A glutamate set in a helix, right beside a greasy valine, marks this site on a bacterial tautomerase family protein. The surrounding surface is mostly helical and mixes arginines and aspartates with small nonpolar residues. The binder is an antibody Fv. All structures and effects on binding described here come from computation, and none has been tested by experiment.

Target sequence: MPLVRIDLSSTRPPAMRRAIADGVHRALVDAIGIPAEDRFQIVTPHAPDELIFDPNHLDVAREDIVYVQITLVTGRRRELKLDLYRRIAANLTEVGVRAGDVFVTLTENALDGWSAGDGQAQLVDLQSVAGTENQQAT

Starting Fv: VH: EVQLQQSGTVLARPGASVKMSCEASGYTSPFRYMHWVKQRPGQGLEWIGAIDTENGRASYIQKFKGKAKLTAVTSTTSVYMELSSLTNEDSAVYYCTLSLGFWSMAYWGQGTLVTVSA VL: EIVLTQSPVTLSVTPGDSVSLSCRASRDVGASLHWFQQTSHESPRLLIKYSFLRHSGIPSRFSGSGSGTDFTLSINSVETEDFGMYFCQQSFLEPFTFGGGTKLEIK

Here is the predicted structure of the unmutated complex.
């Protein structure tokens, strides 16, 4: 059940902004194994002077940043997370984003840190069922 | 320069199986998807499925589940498709095509012609 | 499955004409829509990726636009080598699907 926030410049065309969102989702499917229909994203264009970034920090050259914030259910192994970052960068490069402009952070929530509607903690209910088997691994 | 070389023409009888290959050269990307596409004479293109050549995970359109089987040899550039229980409806050209990031089918093989006849 | 409907089925033009080919998806596919050309006896050739990005080596007379459900491939000043079949393809959701094609033929 990932939630994704994408913050980027309004100077990027609408079709490109849509392609960026698609690329992040595909990377989650391929690296993390979420179902393809499990897609929750917020894409927000900003005036360029409202996206503040250091152009060289950690020896990465940046010109027009794309911030990608992902909240994910906890428990994925390190290698899957590293694969996720690589796939996001590769996918976004395919649509014209410089790899150095792809800035990803990952926040992990326990199952009781989610309410997907109706004021219910649906993932806690799945954990109760999964106490008998781990059927919602994706 | 990426090039895809497919195995040669197959003449097969109804009910048989065929296994065809696709080999990529000039390949440097760590994220590689090999797709297979069917084209019957005078008809359009039909996606069969794809395999992630890094982890061997394959996916198929429903009508080809149980009909087609995609395999890859880990750490190689070769992918195979096996078609089983052949009928004359399987007579077609089969293309392999490679994409980066599972998005755009940028590189195409020359096609493998399969002819099924009694 | 996501159905892609291409129109027109056939388009007859004279070299030098400018044309637009349409592809409509049965649901929102974002920008995950690609265009291919297939001339006689050859493999398909990628023209436009992600609705608007020309693939390397593709002449500038080819351009693409659209997002969501309605997509257009434009050819400015058709040349004789451009006659053939054009297919759209979506990669938004498995199973990936192709449109039925538009035949571009000489008038």
């Amino acid at each position: 059940m990932p939630l994704v926030r994408i913050d980027l410049s309004s100077t990027r065309p609408p079709a490109m902004r849509r392609a960026i969102a698609d690329g992040v989702h595909r990377a989650l499917v391929d690296a993390i194994g979420i179902p393809a229909e499990d897609r929750f994203q917020i894409v927000t264009p900003h005036a360029p002077d409202e996206l503040i970034f250091d152009p060289n920090h950690l020896d990465v050259a940046r010109e027009d940043i794309v911030y990608v914030q992902i909240t994910l259910v906890t428990g994925r192994r390190r290698e899957l997370k590293l694969d996720l970052y690589r796939r996001i960068a590769a996918n976004l490069t395919e649509v014209g984003v410089r790899a150095g402009d792809v800035f990803v952070t990952l926040t992990e929530n326990a199952l009781d840190g989610w309410s997907a509607g109706d004021g219910q903690a649906q993932l806690v209910d799945l954990q109760s069922v999964a106490g008998t088997e781990n059927q919602q691994a994706t | 320069e990426v090039q895809l070389q497919q195995s040669g023409t197959v003449l097969a009888r109804p009910g048989a199986s065929v296994k065809m290959s696709c080999e990529a050269s000039g390949y440097t990307s760590p994220f590689r998807y090999m797709h297979w596409v069917k084209q019957r004479p005078g008809q359009g293109l039909e996606w069969i499925g794809a395999i992630d050549t890094e982890n061997g995970r394959a996916s198929y359109i429903q009508k080809f589940k149980g009909k087609a089987k995609l395999t890859a040899v880990t750490s190689t550039t070769s992918v195979y498709m096996e078609l089983s229980s052949l009928t004359n409806e399987d007579s077609a050209v089969y293309y392999c095509t490679l994409s980066l990031g599972f998005w755009s089918m940028a590189y195409w093989g020359q096609g493998t012609l399969v002819t099924v006849s009694a | 499955e996501i159905v892609l409907t291409q129109s027109p089925v056939t388009l007859s033009v004279t070299p030098g004409d400018s044309v637009s080919l349409s592809c409509r998806a049965s649901r929102d596919v974002g920008a995950s829509l690609h265009w291919f050309q297939q001339t006689s006896h050859e493999s398909p050739r990628l023209l436009i990726k992600y609705s608007f990005l020309r693939h390397s080596g593709i002449p500038s007379r080819f351009s693409g636009s659209g997002s969501g459900t309605d997509f257009t491939l434009s050819i400015n000043s058709v040349e004789t080598e451009d006659f053939g079949m054009y297919f759209c393809q979506q990669s938004f959701l498995e199973p990936f699907t192709f449109g039925g094609g538009t035949k571009l033929e000489i008038k």

Binder residues carry a VH or VL prefix and are numbered sequentially along each chain, while unprefixed residues belong to the target. Each design is made from the best one so far, called the parent, and compared with it.

## Design 1: VH 102

VH Phe102Met replaces a CDR-H3 ring that rests on Arg26. Binding-wise, the variant is predicted to be greatly improved, and it becomes the parent. The methionine lies against Asp22, Gly23, Asn91 and Glu94, and its backbone hydrogen-bonds to Glu94. A flexible chain probably fits between these helical stretches better than a rigid ring. The gain comes even though VH Asp52 loses its salt bridge to Arg87.

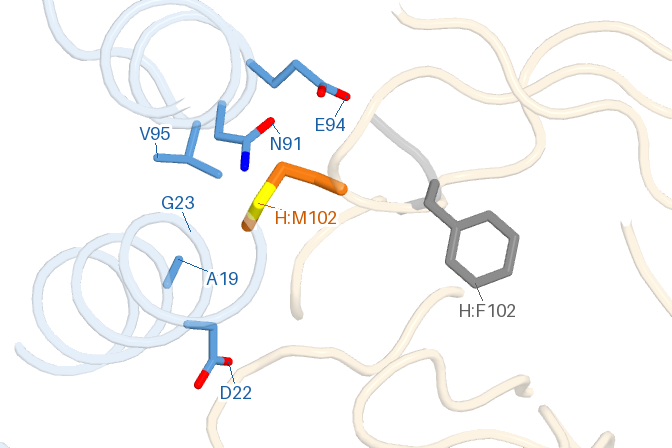
VH Phe102Met near Asp22, Gly23, Asn91 and Glu94, with the old side chain gray, the new one orange and target residues blue. Each close-up shows one of several predicted models, with close polar atoms joined by dashes; some don't hold up in repeat predictions, and the text doesn't count them.

## Design 2: VH 31 and VL 55

Here VH Phe31Tyr + VL His55Ser is examined. The CDR-H1 phenylalanine covers Arg86, Arg87 and Ala90, while the CDR-L2 histidine has no lasting target contact. Predicted binding is essentially unaffected, so the parent stays. The tyrosine hydrogen-bonds to Asp83 but leaves Arg86, possibly an even trade, and the serine makes no steady contact either.

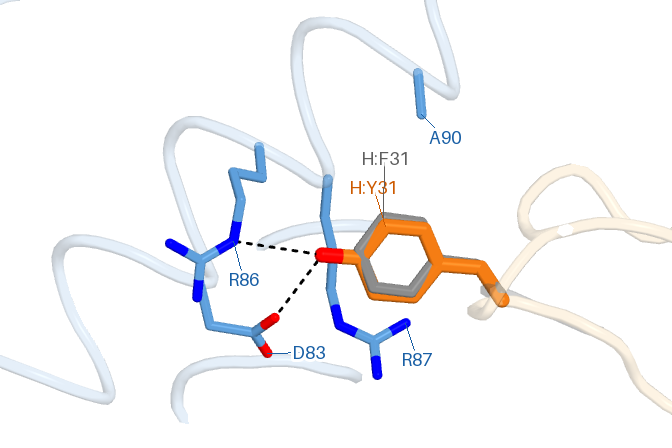
VH Phe31Tyr with Asp83, Arg86, Arg87 and Ala90.

## Design 3: VH 100 and VL 28

The binder is changed by VH Leu100Lys + VL Asp28Leu. The CDR-H3 leucine leans on Glu94, and the CDR-L1 aspartate pairs with Arg18. What follows in the model is severe impairment, with no reliable binding pose. The lost salt bridge or the new charge in CDR-H3 could be responsible, but the two cannot be separated.

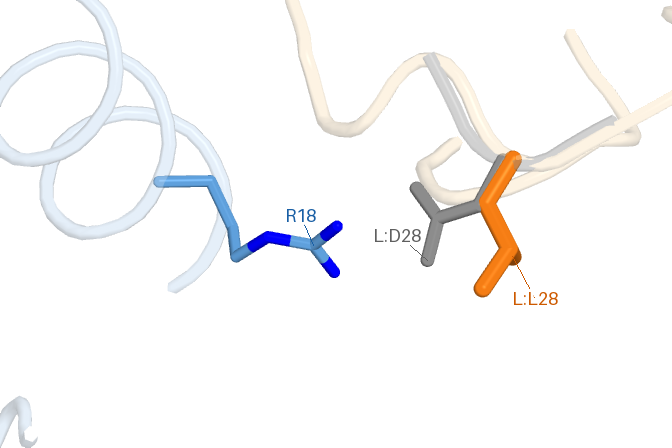
VL Asp28Leu beside Arg18, laid onto the parent's pose.

## Design 4: VH 103

VH Trp103Tyr alters the CDR-H3 ring lying along Arg26. Judged against the parent, the variant's modeled hold is firmer, and the mutation is kept. Tyrosine preserves the Arg26 contact and adds a hydrogen bond to Asp30. It likely suits this spot by offering a flat face to the arginine and a hydroxyl to the neighboring acid.

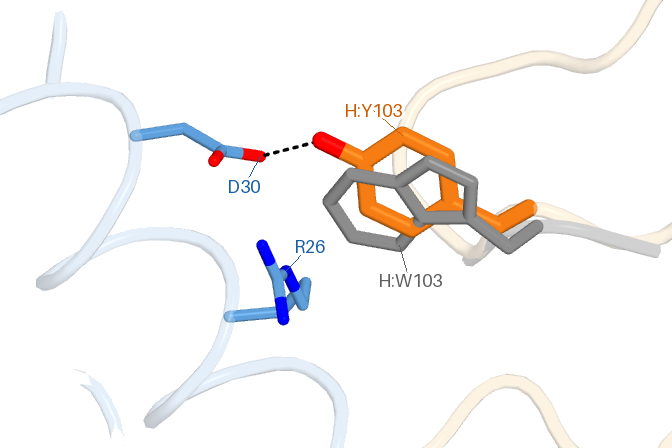
VH Trp103Tyr with Arg26 and Asp30.

## Design 5: VH 100, VL 50 and VL 52

This design is VH Leu100Tyr + VL Tyr50Ile + VL Phe52Tyr. VH Leu100 touches Glu94. In CDR-L2, VL Tyr50 hydrogen-bonds to Glu94 and sits against it and Val95, while VL Phe52 meets Ala15 and Met16. In silico, affinity improves over the parent, and all three mutations carry forward.

VH Tyr100 stays on Glu94, VL Ile50 moves to Ala19, and VL Tyr52 contacts Ala15 and Arg18. The VL Ser91 backbone also gains a hydrogen bond to Arg26. CDR-L2 may fit the nonpolar patch better, though no single mutation can be credited.

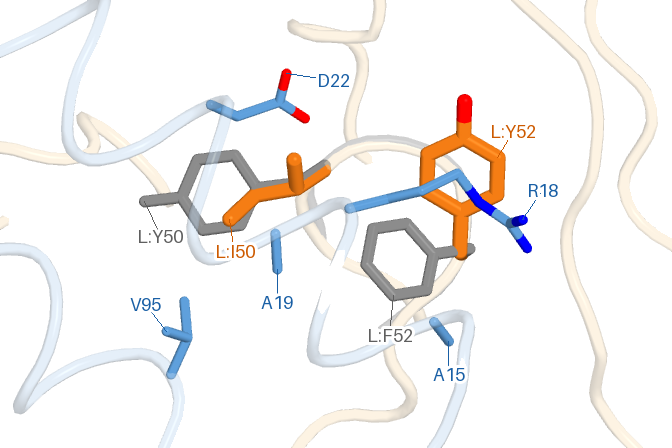
VL Tyr50Ile and VL Phe52Tyr near Ala15, Arg18, Ala19 and Val95, with the old binder laid onto the new pose.

## Design 6: VL 50

VL Ile50Lys puts a charge where isoleucine contacts Ala19. The variant's predicted binding is badly impaired, and it finds no convincing pose. Tyrosine and isoleucine both fit here, so lysine probably pays for burying its charge against a nonpolar surface.

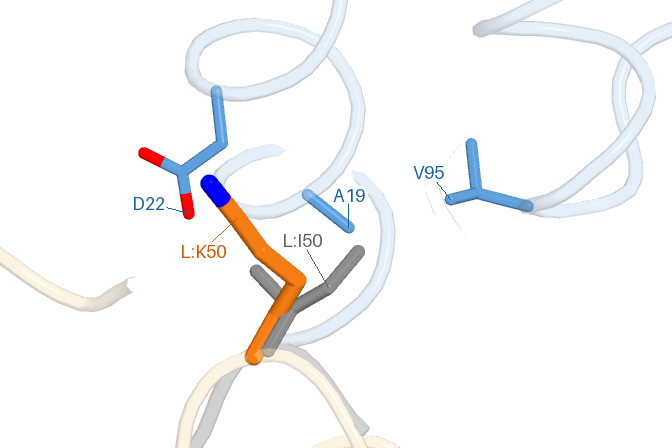
VL Ile50Lys near Ala19, Asp22 and Val95, laid onto the parent's pose.

## Design 7: VH 101

Next is VH Gly101Asn, at a CDR-H3 glycine whose backbone hydrogen-bonds to Glu94. Computed binding is sharply diminished by it. That bond survives, but VH Tyr103 loses Asp30 and VL Lys49 loses its bond to the Glu94 backbone. New VL contacts do not compensate. A side chain here may crowd or reshape the loop.

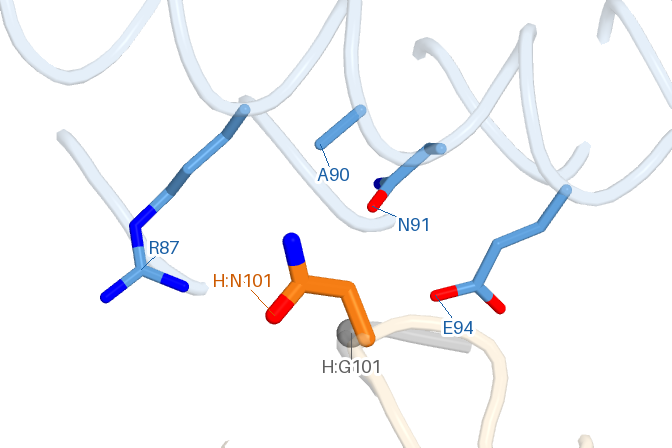
VH Gly101Asn among Arg87, Ala90, Asn91 and Glu94.

## Design 8: VH 100

VH Tyr100Thr shrinks a residue resting on Glu94. No appreciable net effect on binding is predicted, and tyrosine is retained. Threonine both touches and hydrogen-bonds to Glu94. Elsewhere, salt bridges form with Asp83 and Arg87, while VH Phe31 loses its packing. These shifts may cancel, and a ring seems unnecessary at VH 100.

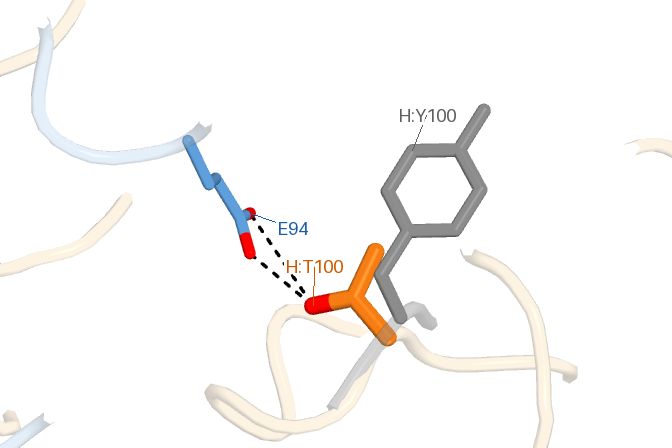
VH Tyr100Thr beside Glu94.

## Design 9: VH 29, 101 and 103

VH Ser29Ala + VH Gly101Glu + VH Tyr103Phe changes a serine grazing Ala90, the glycine bonded to Glu94 and the tyrosine spanning Arg26 and Asp30. The expected hold is far looser than the parent's.

The glutamate forms a salt bridge with Arg87 but gives up the Glu94 bond. The phenylalanine keeps only Arg26, and both the alanine and VH Phe31 lose contact. Losing the glycine is a plausible cause given design 7, though it is not isolated here.

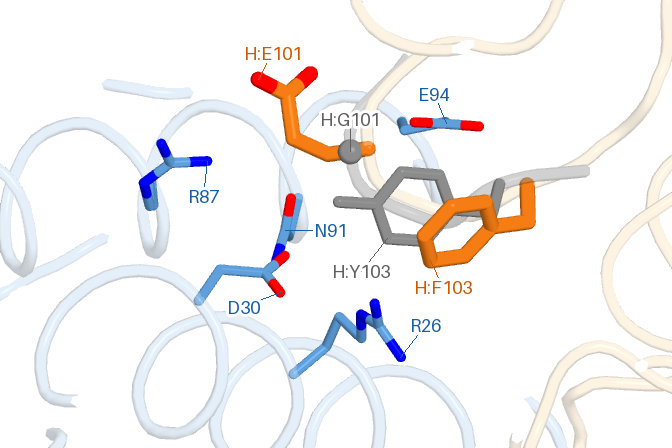
VH Gly101Glu and VH Tyr103Phe with Arg26, Asp30, Arg87 and Glu94.

## Design 10: VH 100 to 102

VH Tyr100Arg + VH Gly101Ser + VH Met102Asn rewrites consecutive residues that all contact Glu94, with the methionine also reaching Asp22, Gly23 and Asn91. Modeled affinity declines steeply, and no dependable pose emerges. The added charge, the lost glycine and the shorter, polar replacement for methionine could each contribute.

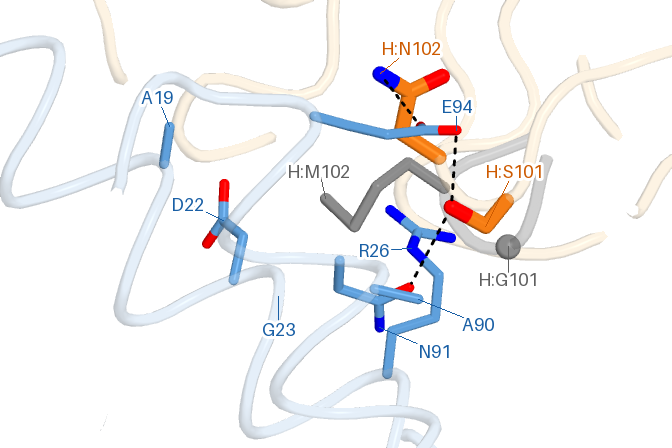
VH Gly101Ser and VH Met102Asn near Asp22, Gly23, Asn91 and Glu94.

## Design 11: VH 104

VH Ser104Lys lengthens a CDR-H3 residue that only brushes Glu94. Predicted binding is heavily impaired, leaving no trustworthy pose. Although lysine could in principle pair with Glu94, there may be too little room for it in the loop.

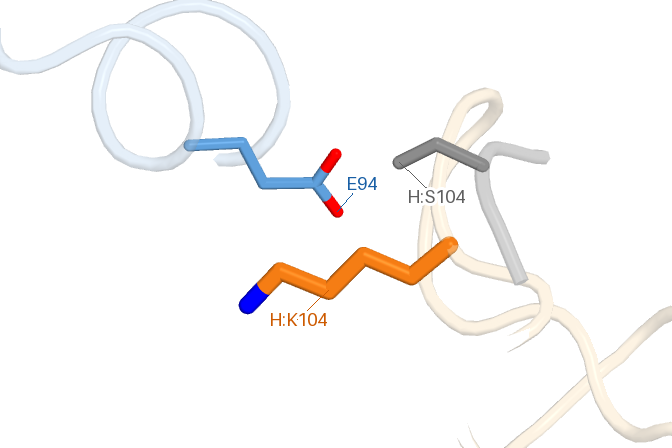
VH Ser104Lys with Glu94.

## Design 12: VL 91

Here the mutation is VL Ser91Gln, in CDR-L3, where the backbone hydrogen-bonds to Arg26. Computed binding is greatly diminished, and the Fv cannot be placed with confidence. Target contacts do not explain this, since glutamine has the same backbone. Its larger side chain may disturb packing within the Fv.

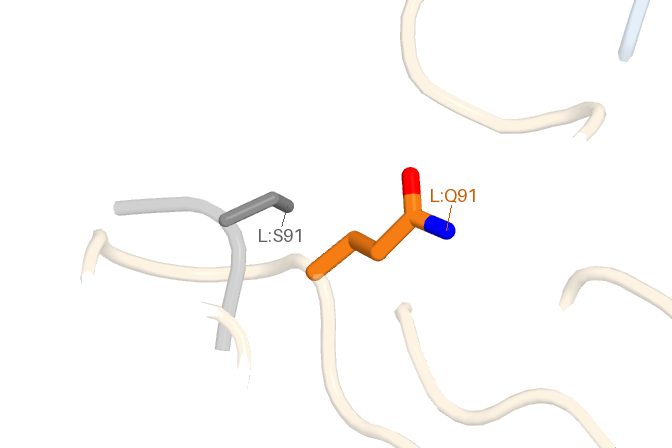
Close-up of VL Ser91Gln, with no target residue near enough to be drawn.

## Design 13: VH 31 and VL 29

The binder is changed by VH Phe31Tyr + VL Val29Gly. The phenylalanine lies over Arg86, Arg87 and Ala90, and the CDR-L1 valine makes no steady contact. The predicted result is enhanced binding, making this the new parent.

The tyrosine bonds to Asp83 while keeping all of that packing. The glycine grazes Asp22, VL Ser32 hydrogen-bonds to Asp22, and VL Ser67 reaches Arg18. Glycine may let CDR-L1 settle closer. Design 2, with the same tyrosine, shows no gain, but its parent and partner mutation differ, so credit remains shared.

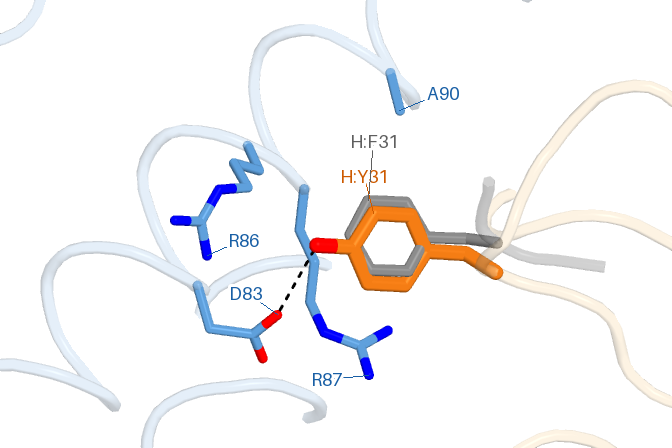
VH Phe31Tyr against Asp83, Arg86, Arg87 and Ala90.

## Design 14: VH 33, 100 and 103

VH Tyr33Asn + VH Tyr100Phe + VH Tyr103Gln replaces tyrosines that respectively bond to Arg87, skim Glu94, and span Arg26 and Asp30. The modeled hold is neither clearly firmer nor looser, and the parent stands.

The asparagine loses contact, the phenylalanine still skims Glu94, and the glutamine only brushes Arg26 and Asp30. A salt bridge from VH Asp52 to Arg87 may offset the losses. The tyrosine hydrogen bonds thus appear replaceable in this combination.

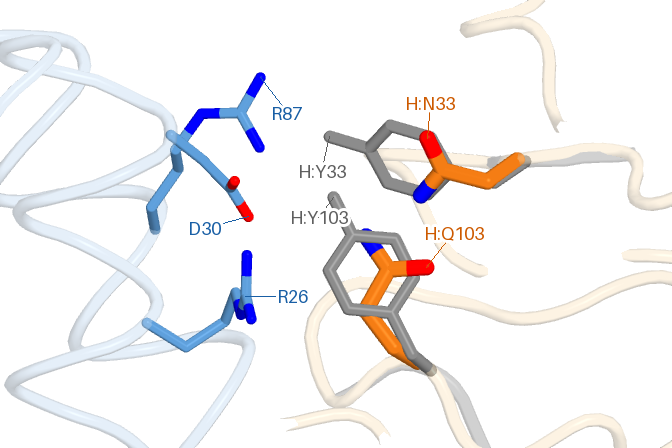
VH Tyr33Asn and VH Tyr103Gln with Arg26, Asp30 and Arg87.

## Design 15: VH 33, VL 27 and VL 30

In VH Tyr33Asp + VL Arg27His + VL Gly30Thr, the original tyrosine bonds to Arg87, the arginine grazes Glu37, and the glycine lightly touches Asp22 and Arg39. In silico, affinity falls far below the parent's.

The aspartate and histidine make no steady contact. The threonine bonds to Asp22, but VL Ser67 leaves Arg18. Since design 14 tolerates losing VH Tyr33, the new negative charge or a distorted CDR-L1 is a likelier cause than that loss alone.

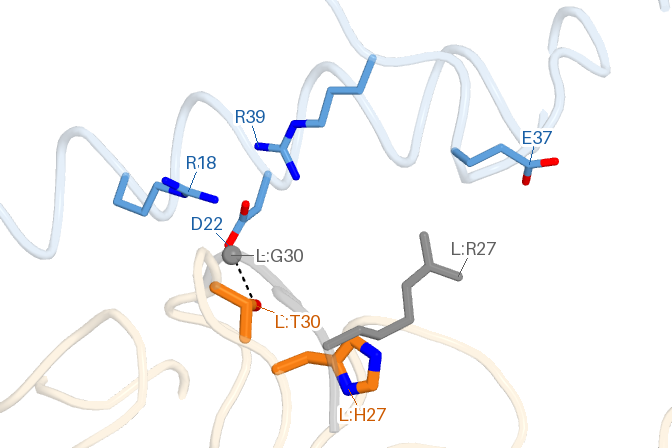
VL Arg27His and VL Gly30Thr near Arg18, Asp22, Glu37 and Arg39.

## What the target wants

Design 13 is the best overall, with a confidently modeled interface and much stronger predicted binding than the start. It carries VH Phe31Tyr + Leu100Tyr + Phe102Met + Trp103Tyr and VL Val29Gly + Tyr50Ile + Phe52Tyr.

Final Fv: VH: EVQLQQSGTVLARPGASVKMSCEASGYTSPYRYMHWVKQRPGQGLEWIGAIDTENGRASYIQKFKGKAKLTAVTSTTSVYMELSSLTNEDSAVYYCTLSYGMYSMAYWGQGTLVTVSA VL: EIVLTQSPVTLSVTPGDSVSLSCRASRDGGASLHWFQQTSHESPRLLIKISYLRHSGIPSRFSGSGSGTDFTLSINSVETEDFGMYFCQQSFLEPFTFGGGTKLEIK

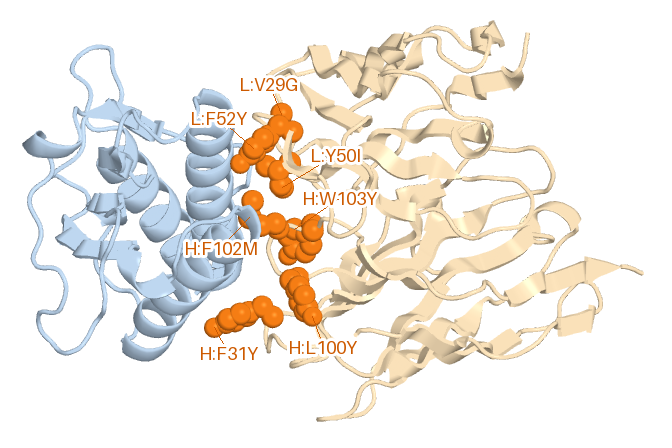
The final complex, with the target pale blue, the binder pale orange and side chains that differ from the start as orange spheres.

The predictions favor an interface centered on CDR-H3. Glycine at VH 101 and a flexible, nonpolar methionine at VH 102 present their backbone to Glu94, and the methionine reaches across to Asp22 and Gly23. At VH 103, tyrosine is preferred over tryptophan for bridging Arg26 and Asp30. VH 100 accepts varied uncharged residues.

Around this core, the models favor a ring at VH 31 over Arg86, Arg87 and Ala90, uncharged packing from VL 50 and 52 on Ala15, Met16, Ala19 and Val95, and small CDR-L1 residues near Asp22.

They disfavor side chains at VH 101, lysine at VL 50 or VH 104, and glutamine in place of VL Ser91. Positive charge at VH 100 is also suspect, though it appears only alongside other mutations. On this charged surface, close fit seems to matter more than added salt bridges.